# Designing a minibinder against ribosomal protein uL1

A methionine on one of the target's helices lay at the heart of this binding site, in a largely nonpolar patch dotted with prolines. The target was large ribosomal subunit protein uL1 from Methanothermobacter thermautotrophicus, and the binder was a 93-residue miniprotein. All structures and binding outcomes here were predictions, with no affinity measurements to back them.

Target sequence: MQQEIMEAVKKAKELSRPRNFTQSMDVILNIKDLDVNKPENRFDEEVSLPNGRGKDVKIAVIADGELALQAKNAGADLVITKDELEELGKNRKEAKKLANQYEFFVAQADMMPLVGRFMGPVLGPRKKMPKPVPATINPEPILNKLRDTVKVRIKDQPVVHTVVGTEDMDDEKLAENIEAVLQTIDRKLEKGRNQLKSMYVKTTMGPVVRVI

Starting binder: DREEYERLMKEAYEKAKKNLEKYSKKLGKKVLKLYKKVVKMYDYEDAFYVVFFAFMKEMKKAGSEELYKAAEQSFLPFARVLNKFMARELLAQ

A model of the two together, with the target as the first chain:
């Protein structure tokens, strides 16, 4: 089962032209027999990849006090305090820039009304409303988990396109990550992976390679 | 712990009802409907989002700063309960 995926990943790397940066490895799943006009057939699942994503995921933490300090020490890419959040509410252009730049947002739970007020108009439409966390917890485990997390999403077309790692990861580790995405498909779709019309892999800038 | 969650959620509902129904009977009914949904939930993070988005919708509709703040203050009792149980889950791993 993994052999076909590993061979396709190897070929995708071979067909990919070298770049000055490390390219992601993507999987593309086309789903058959799924009516995306029915809301129950849409989903947005967070999937923790067993071998990680291989590159930095930008995470912003909205917090004050001790949680803000602990988030900084745990390596959050940005910490937004209450005062900074209020200033972002006055500058829609900068708020949009941050909303696009950071993949995941985490917020102190008691600050969520302020987040809704000042960043809701930019985060809501992007499906990036923060994960609420208690002010009293150590944020490091949540941040570490998010660094390995991808979104497996079906929105307005019966297609999943997600990152499963980087081109410098072992082919076997990439195949294991792809299998984790397929397990999510098995859980979320009525017939699971039997509803796959096709499956492709590619590096960011490289050509697609068909697996199924 | 299920009994404690249900008791605390009822207390949160009563506080929110008292605060909001003086503005309209319709708001009191909306809080009851919300409470009945979330008191039965076992995923506390999902419950937090359900409560949060319900109150965000009311704050967006508010025609005055007074009503906006009342909706915000009515959210906090629910958030406090959910925050407590989310923290317990994180500590238990």
């Amino acid at each position: 089962m993994q052999q076909e995926i590993m061979e396709a990943v190897k070929k995708a790397k071979e067909l990919s032209r070298p770049r000055n940066f490390t390219q992601s490895m993507d999987v593309i799943l086309n789903i058959k027999d799924l009516d995306v006009n029915k809301p129950e057939n849409r989903f947005d699942e967070e999937v923790s990849l067993p071998n990680g994503r291989g590159k930095d995921v930008k995470i912003a933490v909205i917090a004050d006090g001790e949680l803000a300090l602990q988030a900084k020490n745990a390596g959050a890419d940005l910490v937004i305090t209450k005062d900074e959040l209020e200033e972002l509410g006055k500058n829609r252009k900068e708020a949009k820039k941050l909303a696009n730049q950071y993949e995941f947002f985490v917020a102190q739970a008691d600050m969520m009304p302020l987040v809704g007020r000042f960043m809701g108009p930019v985060l809501g439409p992007r499906k990036k409303m923060p994960k609420p966390v208690p002010a009293t917890i150590n944020p490091e485990p949540i941040l570490n988990k998010l660094r390995d997390t991808v979104k497996v999403r079906i929105k307005d077309q019966p297609v999943v396109h997600t990152v499963v790692g980087t081109e410098d990861m072992d082919d076997e580790k990439l195949a294991e990550n792809i299998e984790a995405v397929l397990q999510t498909i098995d859980r979320k779709l009525e017939k699971g992976r039997n509803q796959l019309k096709s499956m492709y892999v590619k590096t960011t800038m490289g050509p697609v390679v068909r697996v199924i | 712990d299920r009994e404690e969650y249900e008791r605390l959620m009822k207390e949160a509902y009563e506080k929110a009802k008292k605060n909001l129904e003086k503005y309209s009977k319709k708001l009191g009914k909306k809080v009851l409907k919300l409470y009945k949904k979330v008191v039965k939930m076992y995923d506390y993070e999902d419950a937090f989002y359900v409560v949060f988005f319900a109150f965000m919708k009311e704050m967006k509709k508010a025609g005055s700063e007074e009503l906006y703040k009342a909706a915000e203050q009515s959210f906090l009792p629910f958030a406090r309960v959910l925050n407590k149980f989310m923290a317990r889950e994180l500590l238990a791993q």

The binder met the target through its third and fourth helices. Helix 3 laid aromatic side chains against that methionine, Met112, and against target Met129 and Pro132. Helix 4 stretched across the target from Arg117 to Ile142. Each step changed the parent, meaning the best design so far, and was judged against it.

Step 1. Asn83→Thr and Ala87→Met altered two helix 4 residues that both rested on target Pro134. The pair came out far behind in the prediction, and the starting design remained the parent. The variant could not be placed reliably on the target, so no contacts showed which change was responsible.

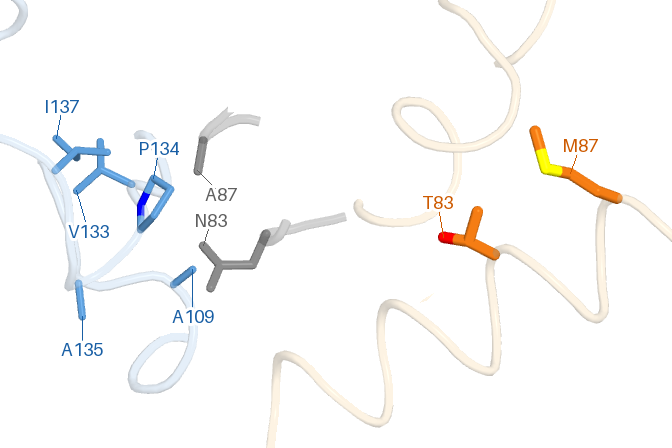
Asn83→Thr and Ala87→Met overlaid on the parent's pose near target Val133, Pro134 and Ile137, with old side chains gray, new ones orange and target residues blue. The close-ups each come from a single predicted structure, whose polar contacts are dashed; the discussion ignores those that don't recur across predictions.

Step 2. Phe48→Leu and Tyr49→Leu removed two rings from helix 3. Phe48 had touched target Ala109, Met112 and Pro132, while Tyr49 had touched Pro132 and hydrogen-bonded to the Pro130 backbone. The variant was predicted to bind much worse and was dropped. No dependable pose emerged, perhaps because two leucines could not cover the surface that the rings had.

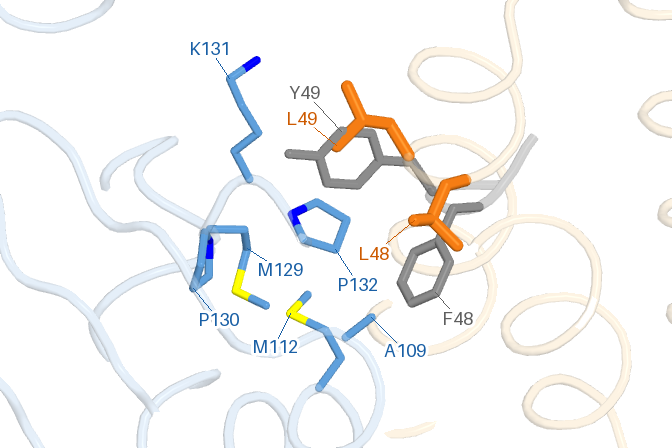
Phe48→Leu and Tyr49→Leu beside target Met112, Pro130 and Pro132.

Step 3. Phe52→Trp enlarged a helix 3 ring lying against target Met112 and Met129, and Glu72→Phe replaced a helix 4 acid lying against Pro113. Together they were predicted to diminish binding sharply, and neither was kept. The binder's placement became uncertain. Crowding was a plausible cause, but either change could have produced it.

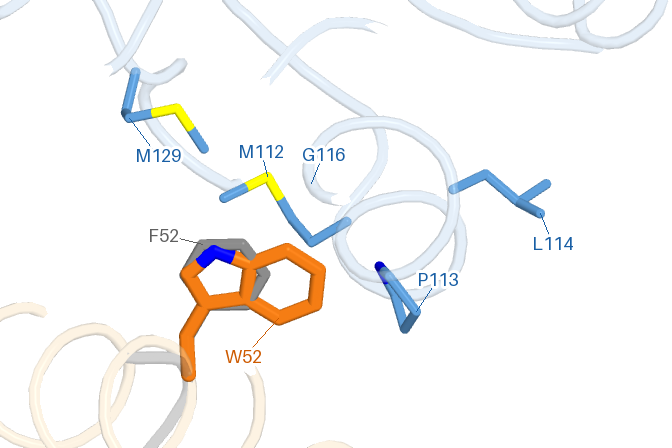
Phe52→Trp overlaid on the parent's pose, with target Met112, Gly116 and Met129.

Step 4. Glu45→Phe, on helix 3, replaced the salt-bridge partner of target Lys131, while Met86→Ile, on helix 4, altered a residue that only grazed Pro132. By the model, this design was far less likely to bind, so the parent stayed. It had no trustworthy pose. Losing the charge pair may have mattered, though that change was never tested alone.

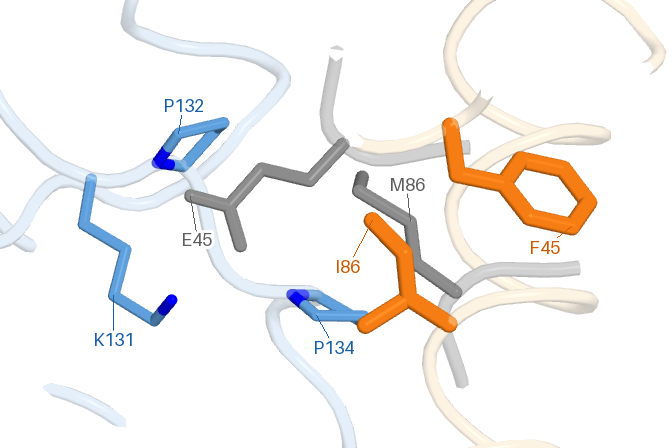
Glu45→Phe and Met86→Ile superimposed on the parent near target Lys131 and Pro132.

Step 5. Phe52→Tyr and Phe53→Tyr each added a hydroxyl to a helix 3 ring. Both rings had contacted target Met129, and Phe52 had also contacted Met112. The variant came out ahead in the prediction and became the parent. Tyr52 kept its packing and added hydrogen bonds to the backbone of target Met112 and Gly116, whereas Tyr53 only brushed Met129. Elsewhere, binder Asn83 gained packing and a hydrogen bond to the target's Pro132 backbone, while Tyr49 lost contact with Pro132. Tyr52 seemed the likelier contributor, since it satisfied polar backbone groups while still covering the methionines, but the two changes were not separated.

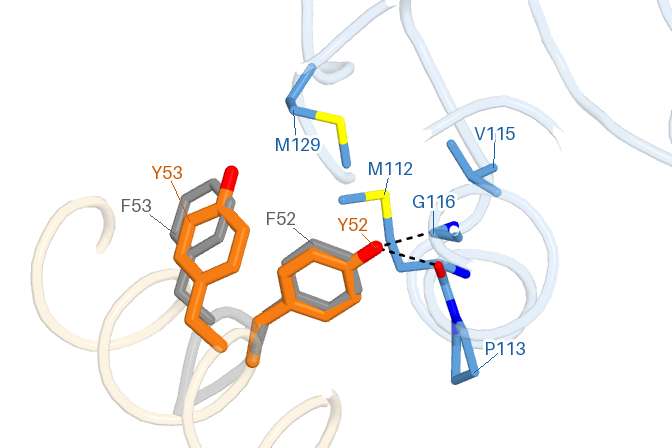
Phe52→Tyr and Phe53→Tyr with target Met112, Gly116 and Met129.

Step 6. Met56→Gln put an amide on helix 3 where methionine had covered target Pro113 and Gly116. With it came Asn83→Phe, at a residue now touching target Ala109, Pro132, Val133 and Pro134. The combination was predicted to be severely damaging and was discarded. No clear bound arrangement remained. A phenyl ring could not make asparagine's hydrogen bond and may have been too bulky, although the glutamine might also have hurt.

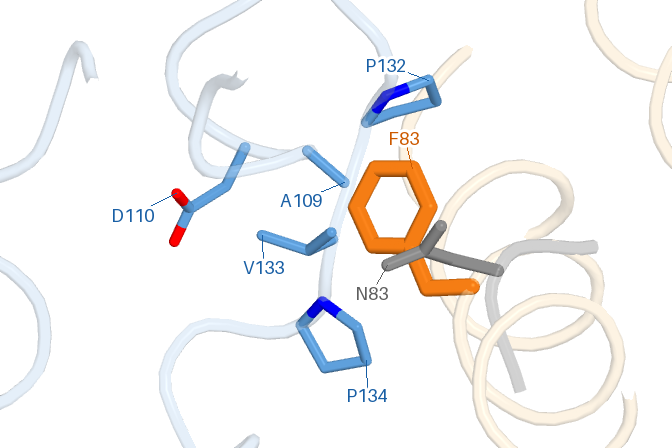
Asn83→Phe overlaid on the parent's pose among target Ala109, Pro132 and Pro134.

Step 7. Asn83→Thr was tried alone, replacing the amide that bonded to the backbone of target Pro132. The design was predicted to bind far worse, leaving the parent in place. Its pose was unreliable. Threonine is small and polar, but it branches right beside the backbone, a shape that may have suited neither the helix nor this close approach to the target.

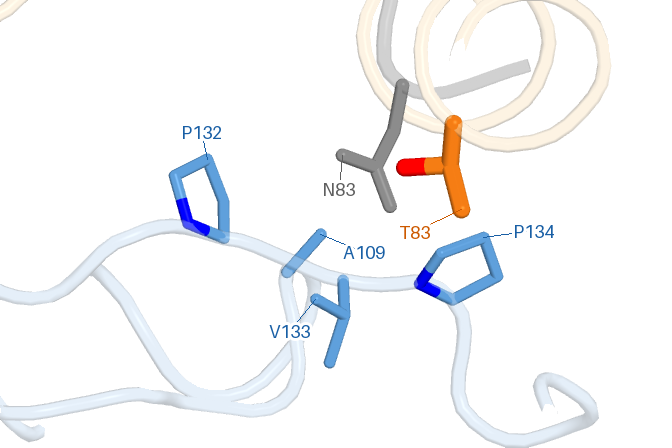
Asn83→Thr superimposed on the parent beside target Pro132, Val133 and Pro134.

Step 8. Tyr52→Asn shortened the side chain that lay on both target methionines and bonded to Met112 and Gly116, while Met86→Trp enlarged a contact with Pro132. This pair fell far behind in the prediction and was set aside. The model found no convincing placement. Asparagine probably lacked tyrosine's reach and nonpolar surface, though the tryptophan could have shared the blame.

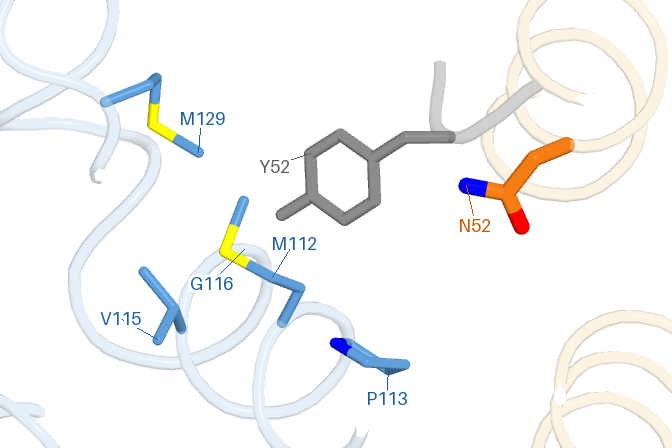
Tyr52→Asn overlaid on the parent's pose near target Met112, Gly116 and Met129.

Step 9. Met59→Phe changed a helix 3 contact with target Pro113, and Asn83→Leu changed the residue nestled against Ala109 and Pro132 through Pro134. Binding became much less likely, by the model, and the parent was retained. There was no firm pose to inspect. Leucine is near asparagine in size but cannot hydrogen-bond through its side chain, which hinted that polarity mattered here, unless Phe59 caused the loss.

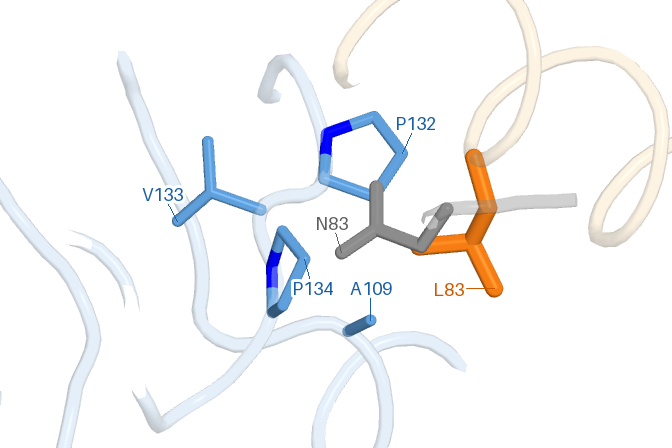
Asn83→Leu with target Ala109, Pro132, Val133 and Pro134.

Step 10. Tyr49→Leu removed the hydrogen-bond partner of target Pro130, and Tyr68→Trp enlarged a helix 4 ring that scarcely reached Arg117. The changes were predicted to be tolerated, with no clear gain, and were not carried forward. The binder shifted: Leu49 met target Pro132, Trp68 lay against Arg117, and binder Glu65 formed a salt bridge with that arginine. Some contacts with target Pro113 and Asp110 disappeared, so gains and losses may have cancelled. The result also cast suspicion on Phe48→Leu in step 2, although the parent had differed.

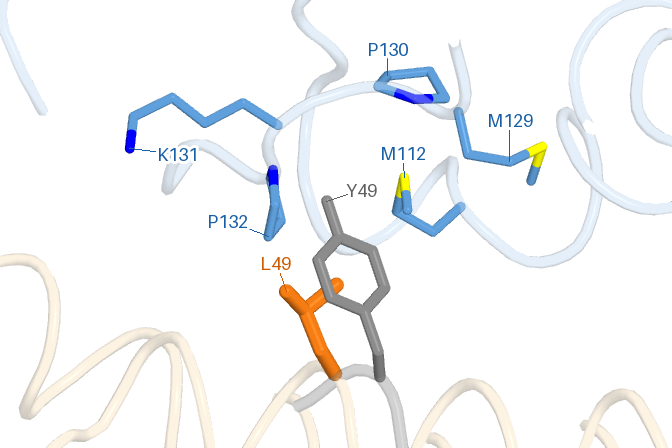
Tyr49→Leu beside target Met129, Pro130 and Pro132.

Step 11. Asn83→Ser trimmed the residue bonded to target Pro132, and Leu90→Ile reshaped a helix 4 contact with Ile142. The pair was predicted to boost binding, and this design became the parent. Ser83 sat against target Val133 and Pro134 without the old hydrogen bond, and Ile90 only skimmed Ile142 and Lys145. Binder Phe75 newly reached target Met112, and binder Ala87 reached Ile137. The smaller serine may have let helix 4 settle more snugly, but its effect was not isolated.

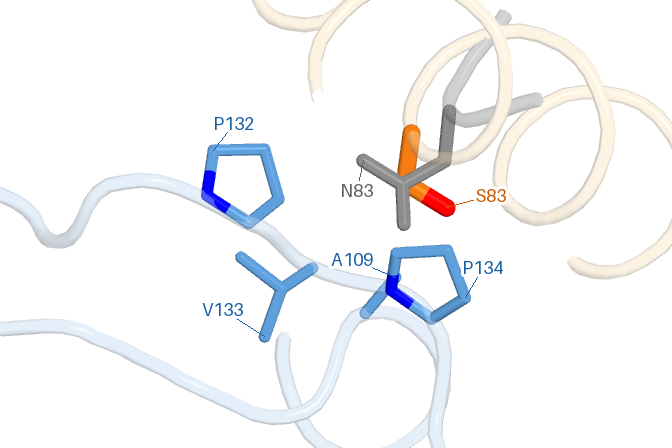
Asn83→Ser among target Ala109, Pro132, Val133 and Pro134.

Step 12. Ala87→Met, now alone, lengthened a side chain that touched target Pro134 and Ile137. It was predicted to be advantageous and was carried forward. Met87 contacted target Val133, Ile137 and Ile142, while binder Ile90 gained packing against Lys145 and hydrogen-bonded to it through its own backbone. The flexible, nonpolar methionine apparently filled space that alanine could not. Together with step 7, this pointed to threonine as the likely problem in step 1.

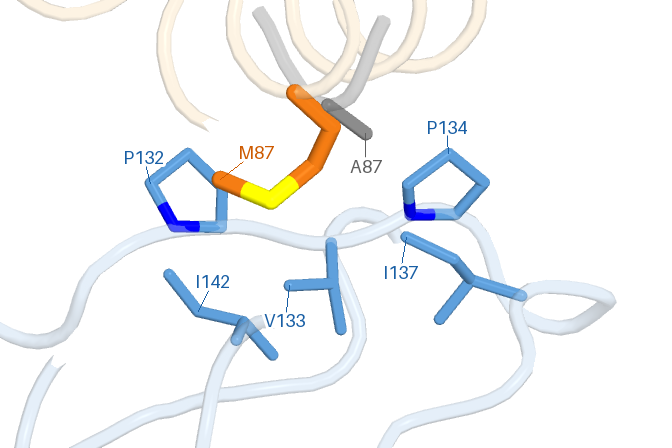
Ala87→Met with target Val133, Ile137 and Ile142.

Step 13. Met56→His placed a polar ring where methionine had spanned target Pro113 and Gly116. The prediction came out about level, so the parent kept its methionine. His56 still touched Gly116, but binder Tyr52 lost its hydrogen bond to target Met112. Covering the glycine may have been enough at this position.

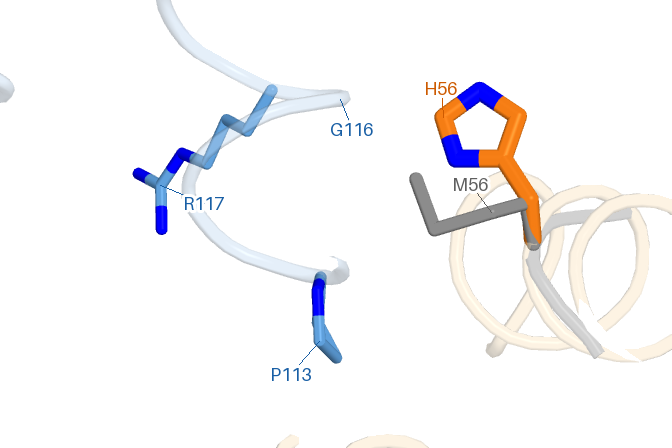
Met56→His near target Pro113, Gly116 and Arg117.

Step 14. Ser83→Arg introduced a long, charged side chain where serine lay against target Pro132, Val133 and Pro134. The variant was predicted to bind much worse and was rejected. It had no well-defined position on the target, consistent with a spot too cramped for arginine.

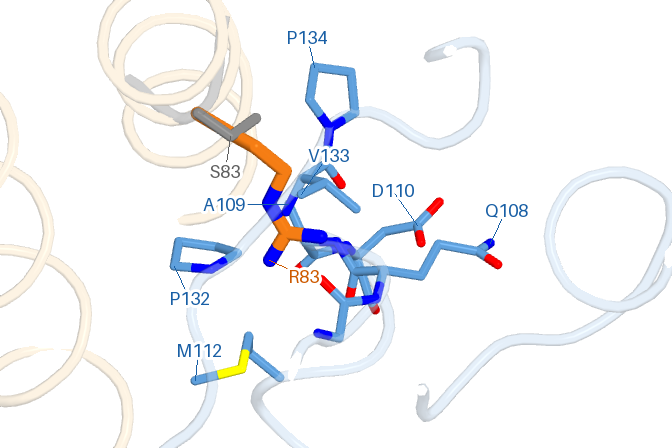
Ser83→Arg overlaid on the parent's pose amid target Ala109, Asp110, Pro132 and Pro134.

Step 15. Tyr49→Asn removed a ring that by now touched target Met112 and Met129 as well as bonding to Pro130, and Glu72→Lys reversed a charge beside Pro113. Predicted binding diminished greatly, and the parent stood. Asn49 made no lasting contact, and Lys72 only grazed target Asp110 and Pro113. A new salt bridge from binder Arg80 to Asp110 evidently did not compensate. Since leucine had kept a contact in step 10, position 49 may have needed nonpolar bulk, though the charge reversal could also have been costly.

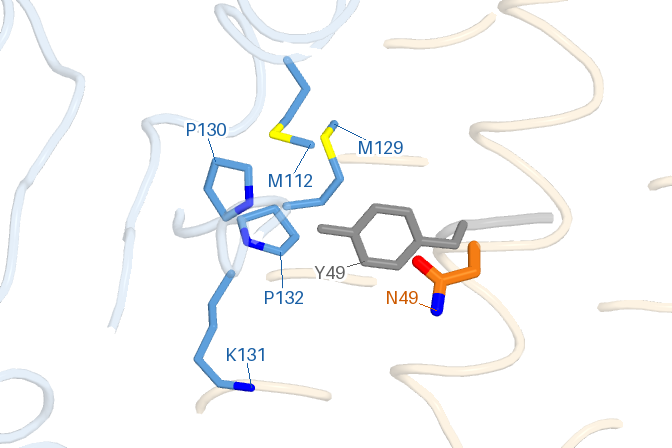
Tyr49→Asn with target Met112, Met129 and Pro130.

Step 16. Met56→Thr shortened the side chain over target Pro113 and Gly116, while Leu76→Phe enlarged a helix 4 contact with Asp110. The design came out far behind in the prediction and was not kept. Thr56 had no consistent hold on the target, Phe76 touched Asp110 and Pro113 only lightly, and binder Ser83 lost contact with Pro132. Threonine was perhaps too short to do what methionine and histidine had done, but the phenylalanine may have contributed too.

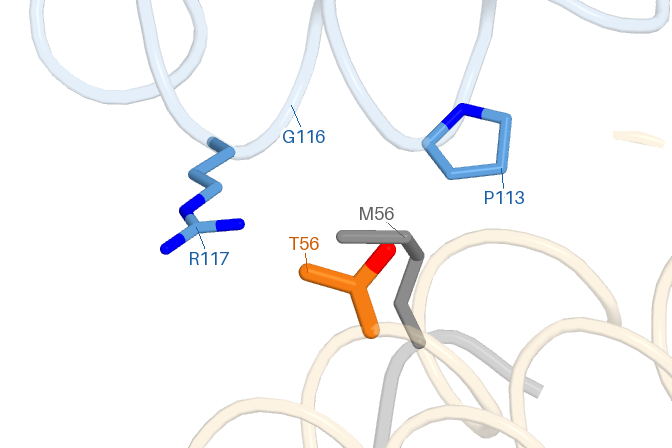
Met56→Thr beside target Pro113, Gly116 and Arg117.

The best design overall came from step 12. It carried Phe52→Tyr, Phe53→Tyr, Asn83→Ser, Ala87→Met and Leu90→Ile, had a confidently modelled interface, and was predicted to bind far better than the starting design.

Final binder: DREEYERLMKEAYEKAKKNLEKYSKKLGKKVLKLYKKVVKMYDYEDAFYVVYYAFMKEMKKAGSEELYKAAEQSFLPFARVLSKFMMREILAQ

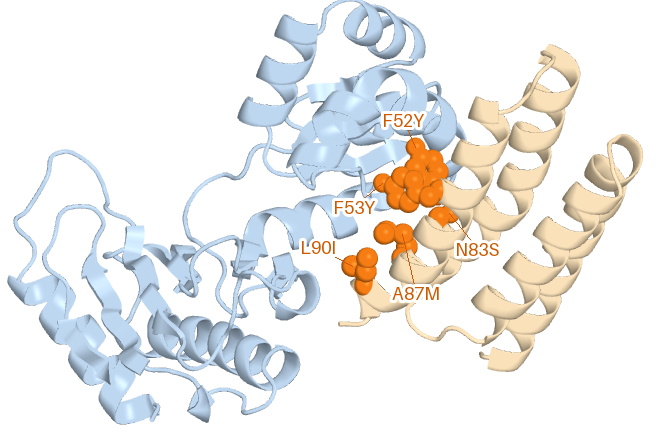
The final complex, with the target pale blue, the binder pale orange and side chains that differ from the start shown as orange spheres.

On helix 3, the predictions favored an aromatic cluster around target Met112, made of Phe48, Tyr49 and Tyr52, with the tyrosines also bonding to the target's backbone. Leucine at 49 was tolerated alongside Trp68. Position 56 accepted methionine or histidine over target Gly116, and binder Glu45 paired with target Lys131.

On helix 4, they favored a small polar residue at 83, with serine in the best design, and a long nonpolar methionine at 87 reaching target Val133, Ile137 and Ile142. The clearest things to avoid were threonine and arginine at 83, each predicted to be highly damaging alone. Paired changes gave less certain warnings against leucine or phenylalanine at 83, leucine at 48, asparagine at 49 or 52, tryptophan at 52, threonine at 56, and the loss of Glu45 or Glu72.